# Ribosome-binding factor A and a Nanobody: A Case Study in Interface Chemistry

The target is ribosome-binding factor A from *Candidatus* Tremblaya phenacola.

Target sequence: MSFEHIKNPLSYKRSISRLKYELLNILSNTEELRDNIITTQNLVLTKDRKRLIVSFSSLFGNINKVARMLSSYSKTICRILYARVNLKGFPRLTFIPVSKS

Starting nanobody, like the target numbered sequentially along the chain: EVQLVESGGGVVQPGGSLRLSCVASRIIKRLNGMAWYRQTPGNQRDWLATILEGGATHYADSVKGRFTVSRDNAKNTVYLQMNSLRPEDTALYYCRDLVRDYWGQGTLVTVSS

Predicted structure:
Amino acid sequence: MSFEHIKNPLSYKRSISRLKYELLNILSNTEELRDNIITTQNLVLTKDRKRLIVSFSSLFGNINKVARMLSSYSKTICRILYARVNLKGFPRLTFIPVSKS
Amino acid sequence: EVQLVESGGGVVQPGGSLRLSCVASRIIKRLNGMAWYRQTPGNQRDWLATILEGGATHYADSVKGRFTVSRDNAKNTVYLQMNSLRPEDTALYYCRDLVRDYWGQGTLVTVSS
């Protein structure tokens, strides 16, 4: 199956739901991040499979400081996520802020 | 090569307005998700605003109500309308293609009396 389409295909949708659940679990259990109450809105794997784009918001804290913390922990988060979900490939996590709703 | 080109920066007085433009290369067939960032010397880039493929917009609290991101697909261009400018808005402004992770070279905005 090709990921050339930007939209989430059906077989991909179940994997994304599992990834979102595990990612939220990791974020809520990371001491440096848990008090910001981070939520994720959307996870999108790029066509080249090199990046997993995570749209997030934070209830507390400066969104740009939170974004920088997430970026600094992205490799560690990705390693834990891979161990839990057994992903094929090893995409980089890219965290993109969105507004709170 | 160069994928995104920002323009429209300049010197304005506090309270003034500027409109920045980001023209995307023809290689970028769709403006799937575009964002504006800014950077002051010695600091990392700060996210300001996003416009998504469907037209939804998101803003950082520091600029909400003063800045407006918009898009003209026919011109393959994204805009940042900046109103009520303050000295702390002085920075190098970048556009970013969120899907392809392209960045422009930036356009300088100076807000000074």
């Amino acid at each position: 199956m090709s990921f050339e389409h930007i939209k989430n295909p059906l077989s991909y949708k179940r994997s994304i739901s599992r990834l979102k659940y595990e990612l939220l679990n990791i974020l809520s259990n990371t001491e440096e991040l848990r008090d910001n109450i981070i939520t994720t809105q959307n996870l999108v794997l790029t066509k080249d499979r090199k990046r997993l784009i995570v749209s997030f918001s934070s209830l507390f804290g400066n969104i740009n400081k939170v974004a920088r913390m997430l970026s600094s922990y992205s490799k560690t988060i990705c390693r834990i996520l891979y161990a839990r979900v057994n992903l094929k490939g090893f995409p980089r996590l890219t965290f993109i802020p969105v507004s709170k709703s | 090569e160069v994928q995104l080109v920002e323009s429209g920066g300049g010197v304005v007085q506090p309270g003034g307005s500027l409109r920045l433009s980001c023209v995307a290369s023809r290689i970028i067939k769709r403006l799937n998700g575009m964002a504006w960032y800014r950077q002051t010397p010695g600091n990392q880039r700060d996210w300001l605003a996003t416009i998504l493929e469907g037209g939804a917009t998101h803003y950082a609290d520091s600029v909400k109500g003063r800045f407006t991101v918009s898009r003209d697909n026919a011109k393959n261009t994204v805009y940042l309308q900046m109103n009520s400018l303050r000295p702390e808005d002085t920075a190098l402004y970048y556009c970013r293609d969120l899907v392809r992770d392209y960045w422009g070279q930036g356009t300088l905005v100076t807000v000074s009396s």

The structures and the binding outcomes described here were all computed from models of the interface, and none has been measured.

## Aspartate 101 to asparagine

The first mutation changed aspartate 101 to asparagine in CDR3 of the starting design, and it was predicted to weaken binding. Asp101 had only grazed the target's Arg51, and the mutant gave no reliable pose from which to read new contacts. Asparagine is similar in size but uncharged, so losing a negative charge near an arginine may have mattered. The starting design remained the best design so far.

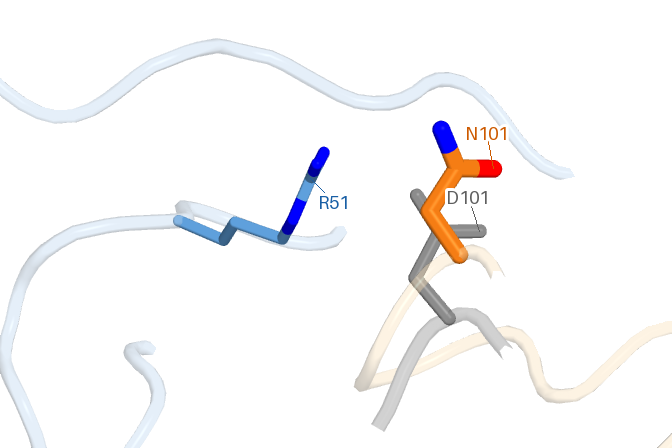
Close-up of aspartate 101 to asparagine, with the old side chain in gray, the new one in orange and the target's Arg51 in blue. Each close-up shows one of several predicted models, with close polar atoms joined by dashes; the discussion ignores those that don't recur across predictions.

## Threonine 50 to methionine, histidine 58 to isoleucine, arginine 96 to glutamate, valine 99 to glutamate

This mutant combined threonine 50 to methionine and histidine 58 to isoleucine in CDR2 with arginine 96 to glutamate and valine 99 to glutamate in CDR3. Predicted affinity decreased sharply. Before the change, His58 packed against the target's Val98 and hydrogen-bonded to the backbone of Ser99, Val99 made a backbone hydrogen bond to Arg51, and Arg96 sat near that same arginine with a like charge. No dependable pose replaced these contacts. Isoleucine cannot make histidine's side-chain hydrogen bond, which may have contributed, but the four effects could not be separated. The mutations were dropped.

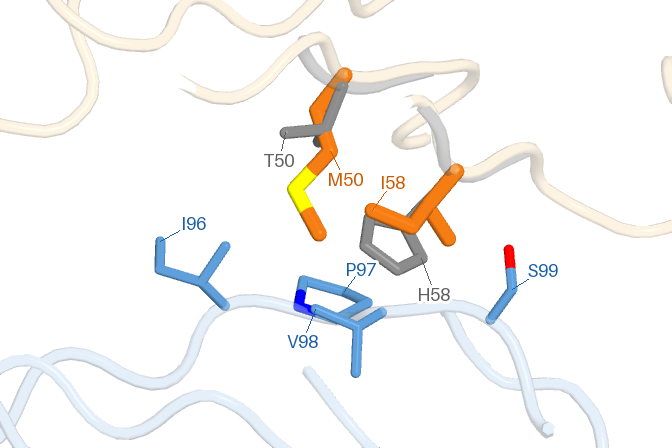
Close-up of histidine 58 to isoleucine and threonine 50 to methionine, laid onto the earlier design's pose, with the target's Ile96, Pro97, Val98 and Ser99.

## Leucine 98 to phenylalanine

Leucine 98, in CDR3, became phenylalanine, and the mutation was predicted to strengthen binding. Leu98 had packed on the target's Ile96 and made a backbone hydrogen bond to Arg51. Phe98 lost that bond but packed on both Ile53 and Ile96, while the binder's Thr50 gained a side-chain hydrogen bond to the backbone of Pro97. A larger hydrophobic ring probably covered the two isoleucines better. Phe98 was carried forward in the new best design so far.

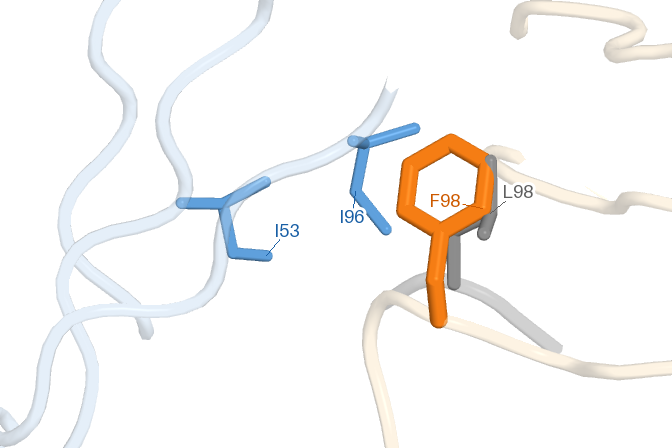
Close-up of leucine 98 to phenylalanine, with the target's Ile53 and Ile96.

## Phenylalanine 98 to tryptophan

At the same CDR3 position, phenylalanine 98 was changed to tryptophan. The predicted effect was negative. Trp98 still packed on the target's Ile53 and Ile96 and even made a backbone hydrogen bond to Arg51, but Thr50 lost its bond to the backbone of Pro97. The bulkier side chain may have disturbed its surroundings, though the contacts alone do not settle the matter. Phe98 stayed.

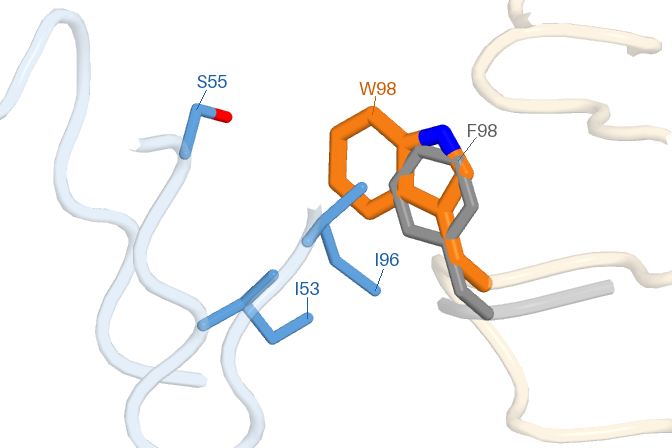
Close-up of phenylalanine 98 to tryptophan, with the target's Ile53, Ser55 and Ile96.

## Glycine 33 to alanine

Glycine 33, in CDR1, was changed to alanine, and predicted affinity was essentially unchanged. Gly33 had made no steady contact, and Ala33 only brushed the target's Ile96. Around it, Asp46 lost its salt bridge with the target's Arg68 while Gln44 gained a hydrogen bond to that residue, and Phe98 exchanged packing on Ile53 for packing on Pro97. These gains and losses may have roughly cancelled. The mutation was not kept.

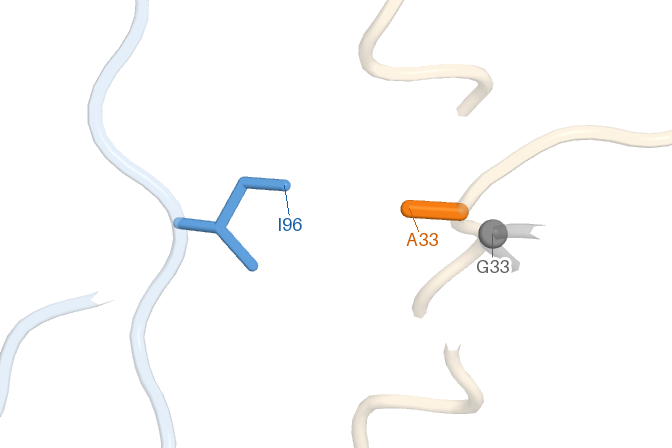
Close-up of glycine 33 to alanine, with the target's Ile96.

## Alanine 56 to glycine, histidine 58 to arginine, valine 99 to alanine, aspartate 101 to glutamine

Here alanine 56 to glycine and histidine 58 to arginine, both in CDR2, were joined by valine 99 to alanine and aspartate 101 to glutamine in CDR3. The mutant was predicted to bind far more weakly. In the best design so far, His58 packed on the target's Val98 and Ser99 and bonded to the Ser99 backbone, Val99 packed on Ile53, and Ala56 touched nothing steadily. None of the replacements could be placed with confidence. Trimming valine to alanine removed hydrophobic surface, a plausible cost, but no single mutation could be blamed. All four were discarded.

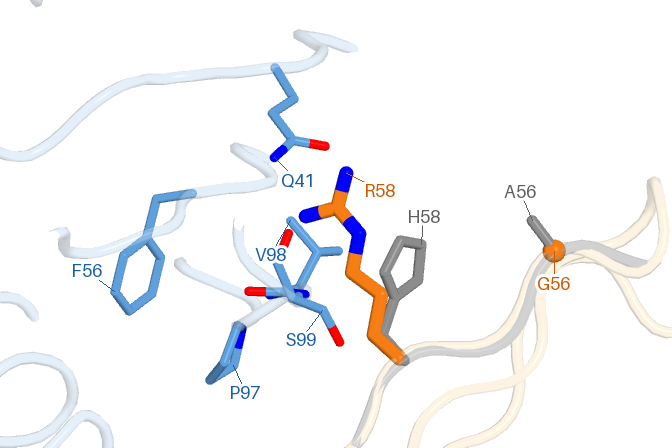
Close-up of histidine 58 to arginine and alanine 56 to glycine, laid onto the earlier design's pose, with the target's Gln41, Phe56, Pro97, Val98 and Ser99.

## Threonine 50 to serine, tyrosine 59 to leucine, phenylalanine 98 to tyrosine, aspartate 101 to isoleucine

This mutant carried threonine 50 to serine and tyrosine 59 to leucine in CDR2, plus phenylalanine 98 to tyrosine and aspartate 101 to isoleucine in CDR3. Predicted affinity fell steeply, although the binding pose could still be modelled. Ser50 lost the hydrogen bond to the backbone of the target's Pro97, and Tyr98 packed on Ile96 but no longer on Ile53. Leu59 kept the backbone bond to Ser99, and Ile101, like Asp101, only skimmed Arg51. Tyrosine's added hydroxyl may have suited the greasy isoleucines less well, but the mutations were not tested apart. The best design so far was unchanged.

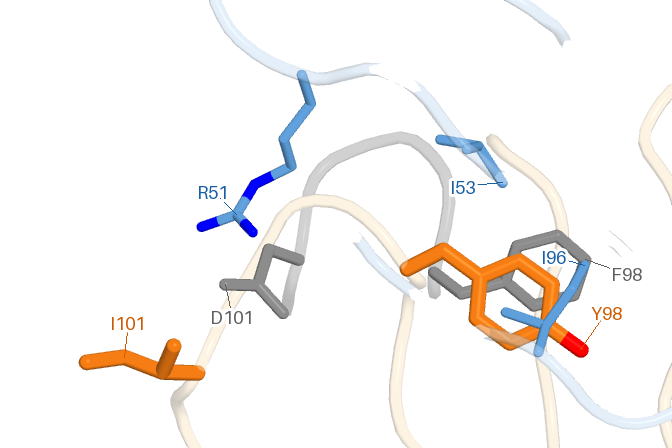
Close-up of phenylalanine 98 to tyrosine and aspartate 101 to isoleucine, with the target's Arg51, Ile53 and Ile96.

## Histidine 58 to threonine

Histidine 58 in CDR2 was changed alone, to threonine, and the mutation was predicted to weaken binding. Thr58 still packed on the target's Val98 but lost both its packing on Ser99 and its hydrogen bond to that residue's backbone. Bonds from Thr50 to Pro97 and from Tyr59 to Ser99 disappeared too. The smaller side chain probably filled the site less completely. His58 was retained.

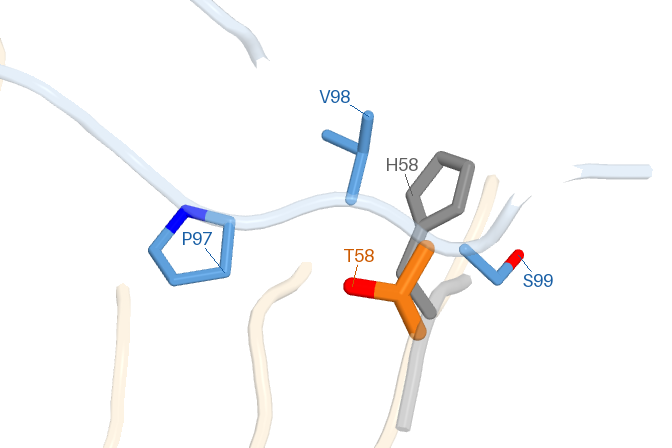
Close-up of histidine 58 to threonine, with the target's Pro97, Val98 and Ser99.

## Histidine 58 to isoleucine

The next mutation replaced histidine 58 with isoleucine, and here the predicted loss of affinity was large. His58 had combined packing on the target's Val98 and Ser99 with a bond to the Ser99 backbone; the mutant yielded no trustworthy pose. Isoleucine could offer hydrophobic contact but no side-chain hydrogen bond, a likely handicap beside an exposed backbone. Histidine stayed in place.

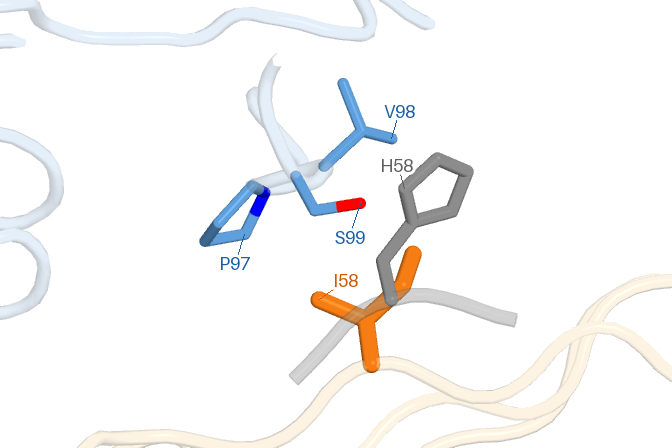
Close-up of histidine 58 to isoleucine, with the target's Pro97, Val98 and Ser99.

## Aspartate 101 to tryptophan

Aspartate 101, in CDR3, became tryptophan, and predicted binding was much weaker. The original side chain had made only marginal contact with the target's Arg51, and the model could not position the mutant reliably. The mutation removed a negative charge near a positive residue and added considerable bulk, either of which may have hurt. Asp101 was kept.

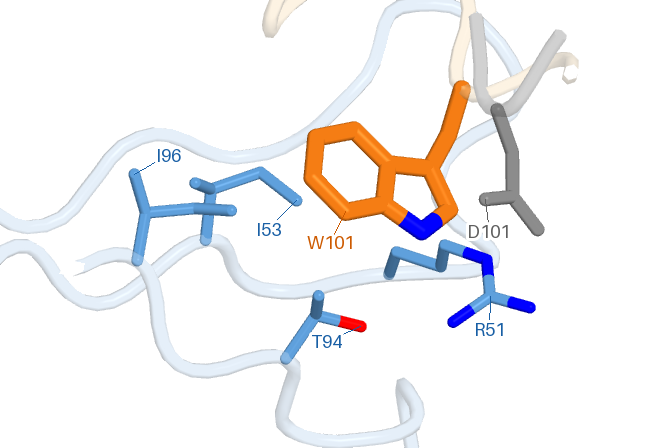
Close-up of aspartate 101 to tryptophan, with the target's Arg51, Ile53, Thr94 and Ile96.

## Phenylalanine 98 to methionine

Phenylalanine 98 in CDR3 was changed to methionine, with a negative predicted effect. Met98 kept its packing on the target's Ile96 but lost Ile53. New hydrogen bonds to Arg68, from Gln44 and from the backbone of Arg45, did not make up the difference. Methionine is hydrophobic but lacks an aromatic ring, which may explain the poorer coverage. The best design so far kept Phe98.

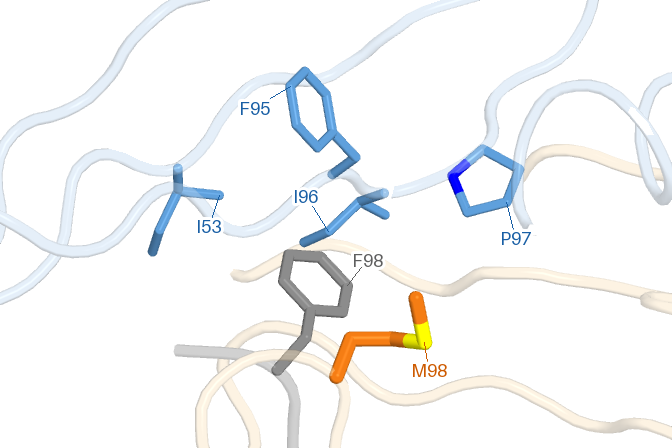
Close-up of phenylalanine 98 to methionine, with the target's Ile53, Phe95, Ile96 and Pro97.

## Phenylalanine 98 to proline

Proline was then placed at position 98, and predicted affinity decreased. Pro98 packed on the target's Ile96 alone, giving up Ile53. Thr50 gained packing on Ile96 and Gln44 a hydrogen bond to Arg68, but Asp46 lost its salt bridge with Arg68. Proline's small side chain probably left part of the hydrophobic surface uncovered. It was not carried forward.

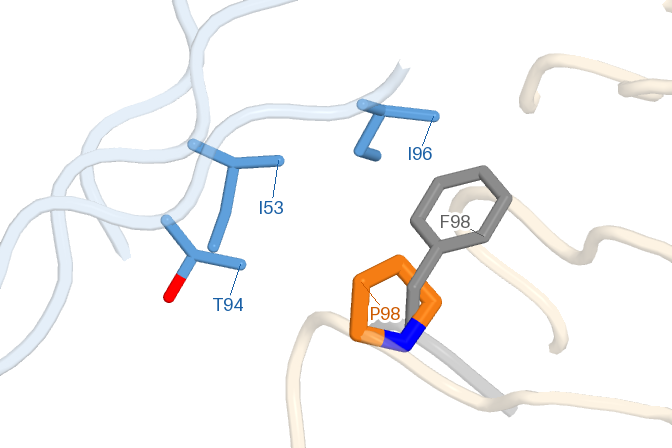
Close-up of phenylalanine 98 to proline, with the target's Ile53, Thr94 and Ile96.

## Aspartate 101 to glutamine

Aspartate 101 in CDR3 was changed to glutamine, and the mutant was predicted to bind less well. Gln101 lightly touched the target's Arg51 and Thr94, reaching slightly more than Asp101 had, and Gln44 and the backbone of Arg45 gained hydrogen bonds to Arg68. More contacts did not mean stronger predicted binding. Glutamine is polar but neutral, so the missing negative charge near Arg51 is a reasonable suspect. Asp101 remained.

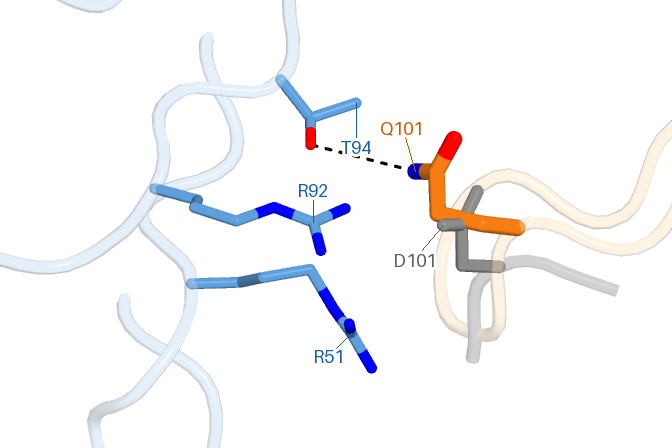
Close-up of aspartate 101 to glutamine, with the target's Arg51, Arg92 and Thr94.

## Tyrosine 59 to arginine

Tyrosine 59, in CDR2, became arginine, with almost no predicted effect on binding. Both residues made the same backbone hydrogen bond to the target's Ser99. Because that contact did not use the side chain, the exchange was probably easy to tolerate. The best design so far still had Tyr59.

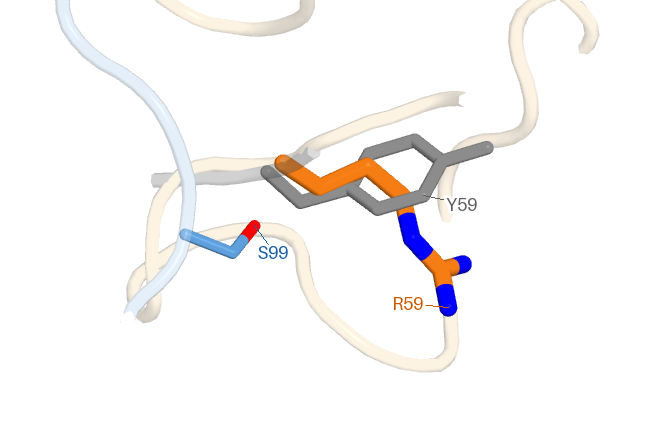
Close-up of tyrosine 59 to arginine, with the target's Ser99.

## Histidine 58 to arginine

Arginine was tested alone at position 58 in CDR2, and it was predicted to weaken binding greatly. The histidine's packing on the target's Val98 and Ser99 and its bond to the Ser99 backbone had no confidently modelled replacement. Arginine can form hydrogen bonds, so its greater length and full charge may have been the problem here. His58 was kept.

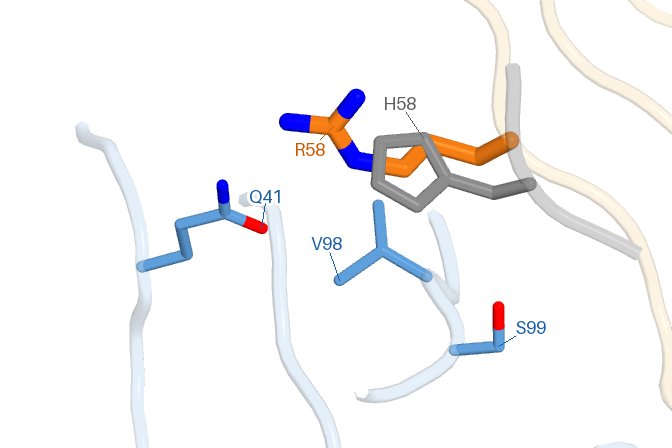
Close-up of histidine 58 to arginine, with the target's Gln41, Val98 and Ser99.

## Threonine 50 to leucine

Threonine 50 in CDR2 was changed to leucine, and predicted affinity dropped severely. Thr50 had hydrogen-bonded through its side chain to the backbone of the target's Pro97. Leucine, bulkier and nonpolar, cannot make such a bond, and the mutant's pose was too uncertain to show what took its place. Threonine was retained.

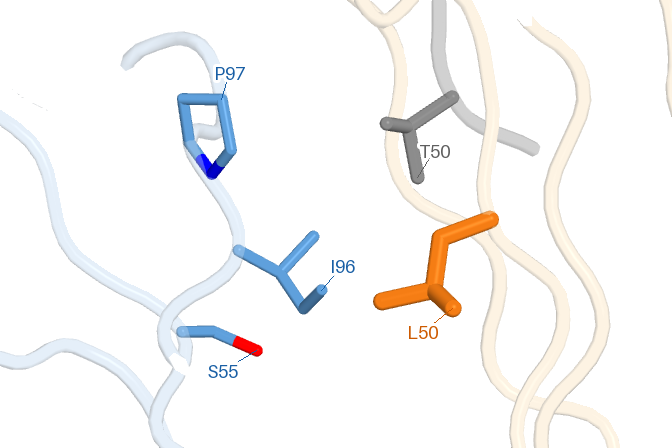
Close-up of threonine 50 to leucine, with the target's Ser55, Ile96 and Pro97.

## Histidine 58 to asparagine, tyrosine 59 to serine, phenylalanine 98 to glutamine, valine 99 to lysine

This mutant joined histidine 58 to asparagine and tyrosine 59 to serine in CDR2 with phenylalanine 98 to glutamine and valine 99 to lysine in CDR3. It was predicted to bind far less tightly. Phe98 had packed on the target's Ile53 and Ile96, and Val99 on Ile53; no replacement contact could be assigned confidently. Putting polar glutamine and charged lysine near hydrophobic isoleucines was probably unfavorable, though the individual contributions remained unknown. None of the four was kept.

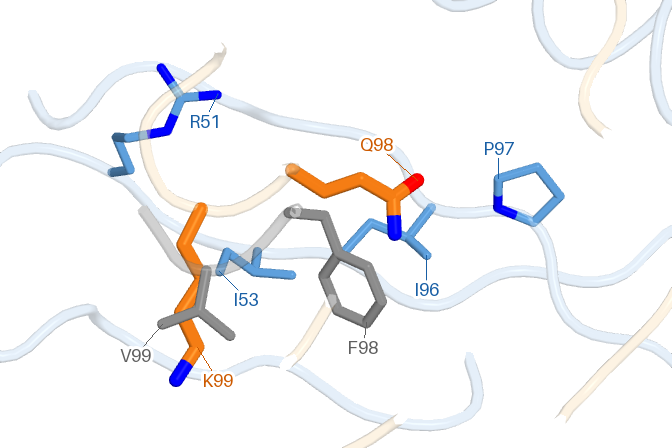
Close-up of phenylalanine 98 to glutamine and valine 99 to lysine, with the target's Arg51, Ile53, Ile96 and Pro97.

## Lysine 29 to serine, arginine 30 to serine, valine 99 to glutamate, arginine 100 to tyrosine

Two CDR1 mutations, lysine 29 to serine and arginine 30 to serine, were combined with valine 99 to glutamate and arginine 100 to tyrosine in CDR3. Together they were predicted to strengthen binding. The pose shifted: both serines came within slight reach of the target's Lys47, Glu99 traded valine's packing on Ile53 for a backbone hydrogen bond to Arg51, and Tyr100 lightly touched Asp48 and Arg51. Removing three positive charges and adding a negative one probably suited a surface containing Lys47 and Arg51, but the credit belonged to the group. All four joined Phe98 in the new best design so far.

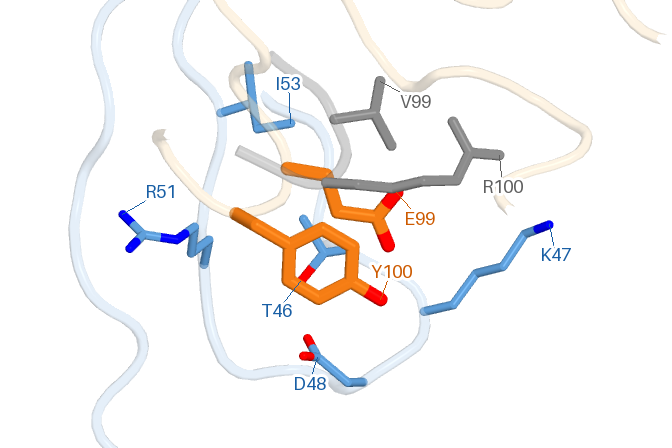
Close-up of valine 99 to glutamate and arginine 100 to tyrosine, with the target's Thr46, Lys47, Asp48, Arg51 and Ile53.

## Leucine 52 to asparagine

Leucine 52, in CDR2, was changed to asparagine, and predicted affinity increased. Leu52 had only lightly touched the target's Ser55, Ile96 and Val98, and Asn52 made no steady contact at all. Elsewhere, Glu99 gained a side-chain hydrogen bond to the backbone of Lys47, while Tyr59 and Phe98 gained backbone bonds to Ser99 and Arg51. Thr50 lost its contacts with Ile96 and Pro97, and Gln44 its bond to Arg68. Any benefit was therefore probably indirect, and the contacts do not show how it arose. Asn52 was carried forward.

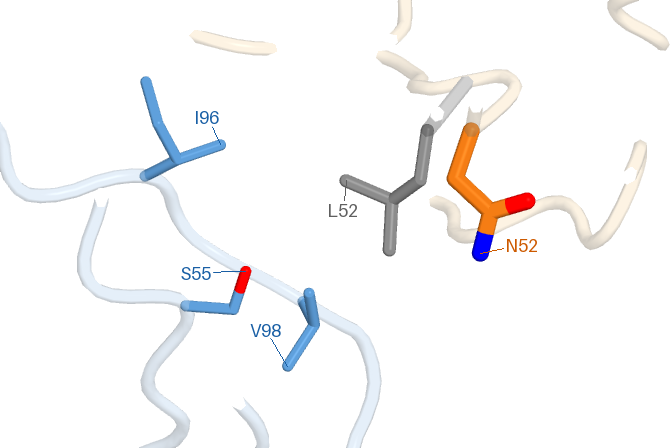
Close-up of leucine 52 to asparagine, with the target's Ser55, Ile96 and Val98.

## The final design

This last mutant was the best overall, with a much higher predicted affinity than the starting design. It combined serines 29 and 30, Asn52, Phe98, Glu99 and Tyr100.

Final nanobody: EVQLVESGGGVVQPGGSLRLSCVASRIISSLNGMAWYRQTPGNQRDWLATINEGGATHYADSVKGRFTVSRDNAKNTVYLQMNSLRPEDTALYYCRDFEYDYWGQGTLVTVSS

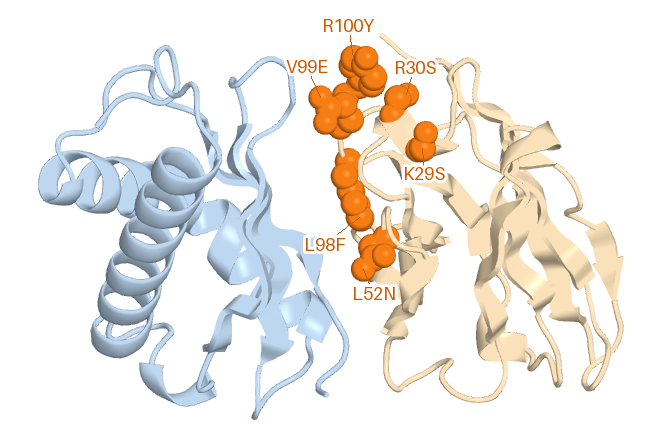
The whole final complex, with the target in pale blue, the binder in pale orange and the side chains that differ from the start as orange spheres.

## What this target wants from a binder

The predictions favor a binder that meets the target's hydrophobic strand residues with a well-sized aromatic ring and its basic residues with negative charge. At position 98, phenylalanine was favored over leucine, tryptophan, methionine and proline. It packed on Ile53 and Ile96 when introduced and on Ile96 in the final model, where CDR1 Asn32 packed on Ile53. Tryptophan's result warns that keeping the same contacts is not enough.

Position 58 favors histidine, which both packs on Val98 and Ser99 and bonds to the Ser99 backbone. Threonine, isoleucine and arginine each did worse alone. Position 50 favors threonine over leucine, although its bond to Pro97 was absent from the final model. Position 59 seems more forgiving: its contact comes from the backbone, and arginine was tolerated.

Near Arg51, aspartate at 101 is worth keeping, since asparagine, glutamine and tryptophan were all predicted to be worse. Glutamate at 99 looks promising beside Lys47 and Arg51, but its support is mixed: it appeared in one favorable group of mutations and one very unfavorable group, and was never tested alone. The loss of positive charge at 29, 30 and 100 carries the same uncertainty. At 52, asparagine was favored over leucine for reasons the contacts leave open.

The framework residues Gln44, Asp46 and Trp47 contact Arg68, Asn64, Ile63, Pro97 and Val98 in the final model. They were never mutated, so preserving them is a cautious choice rather than a tested rule. The predictions advise most clearly against bulky or neutral replacements at 101, nonpolar or long charged ones at 58, and leucine at 50.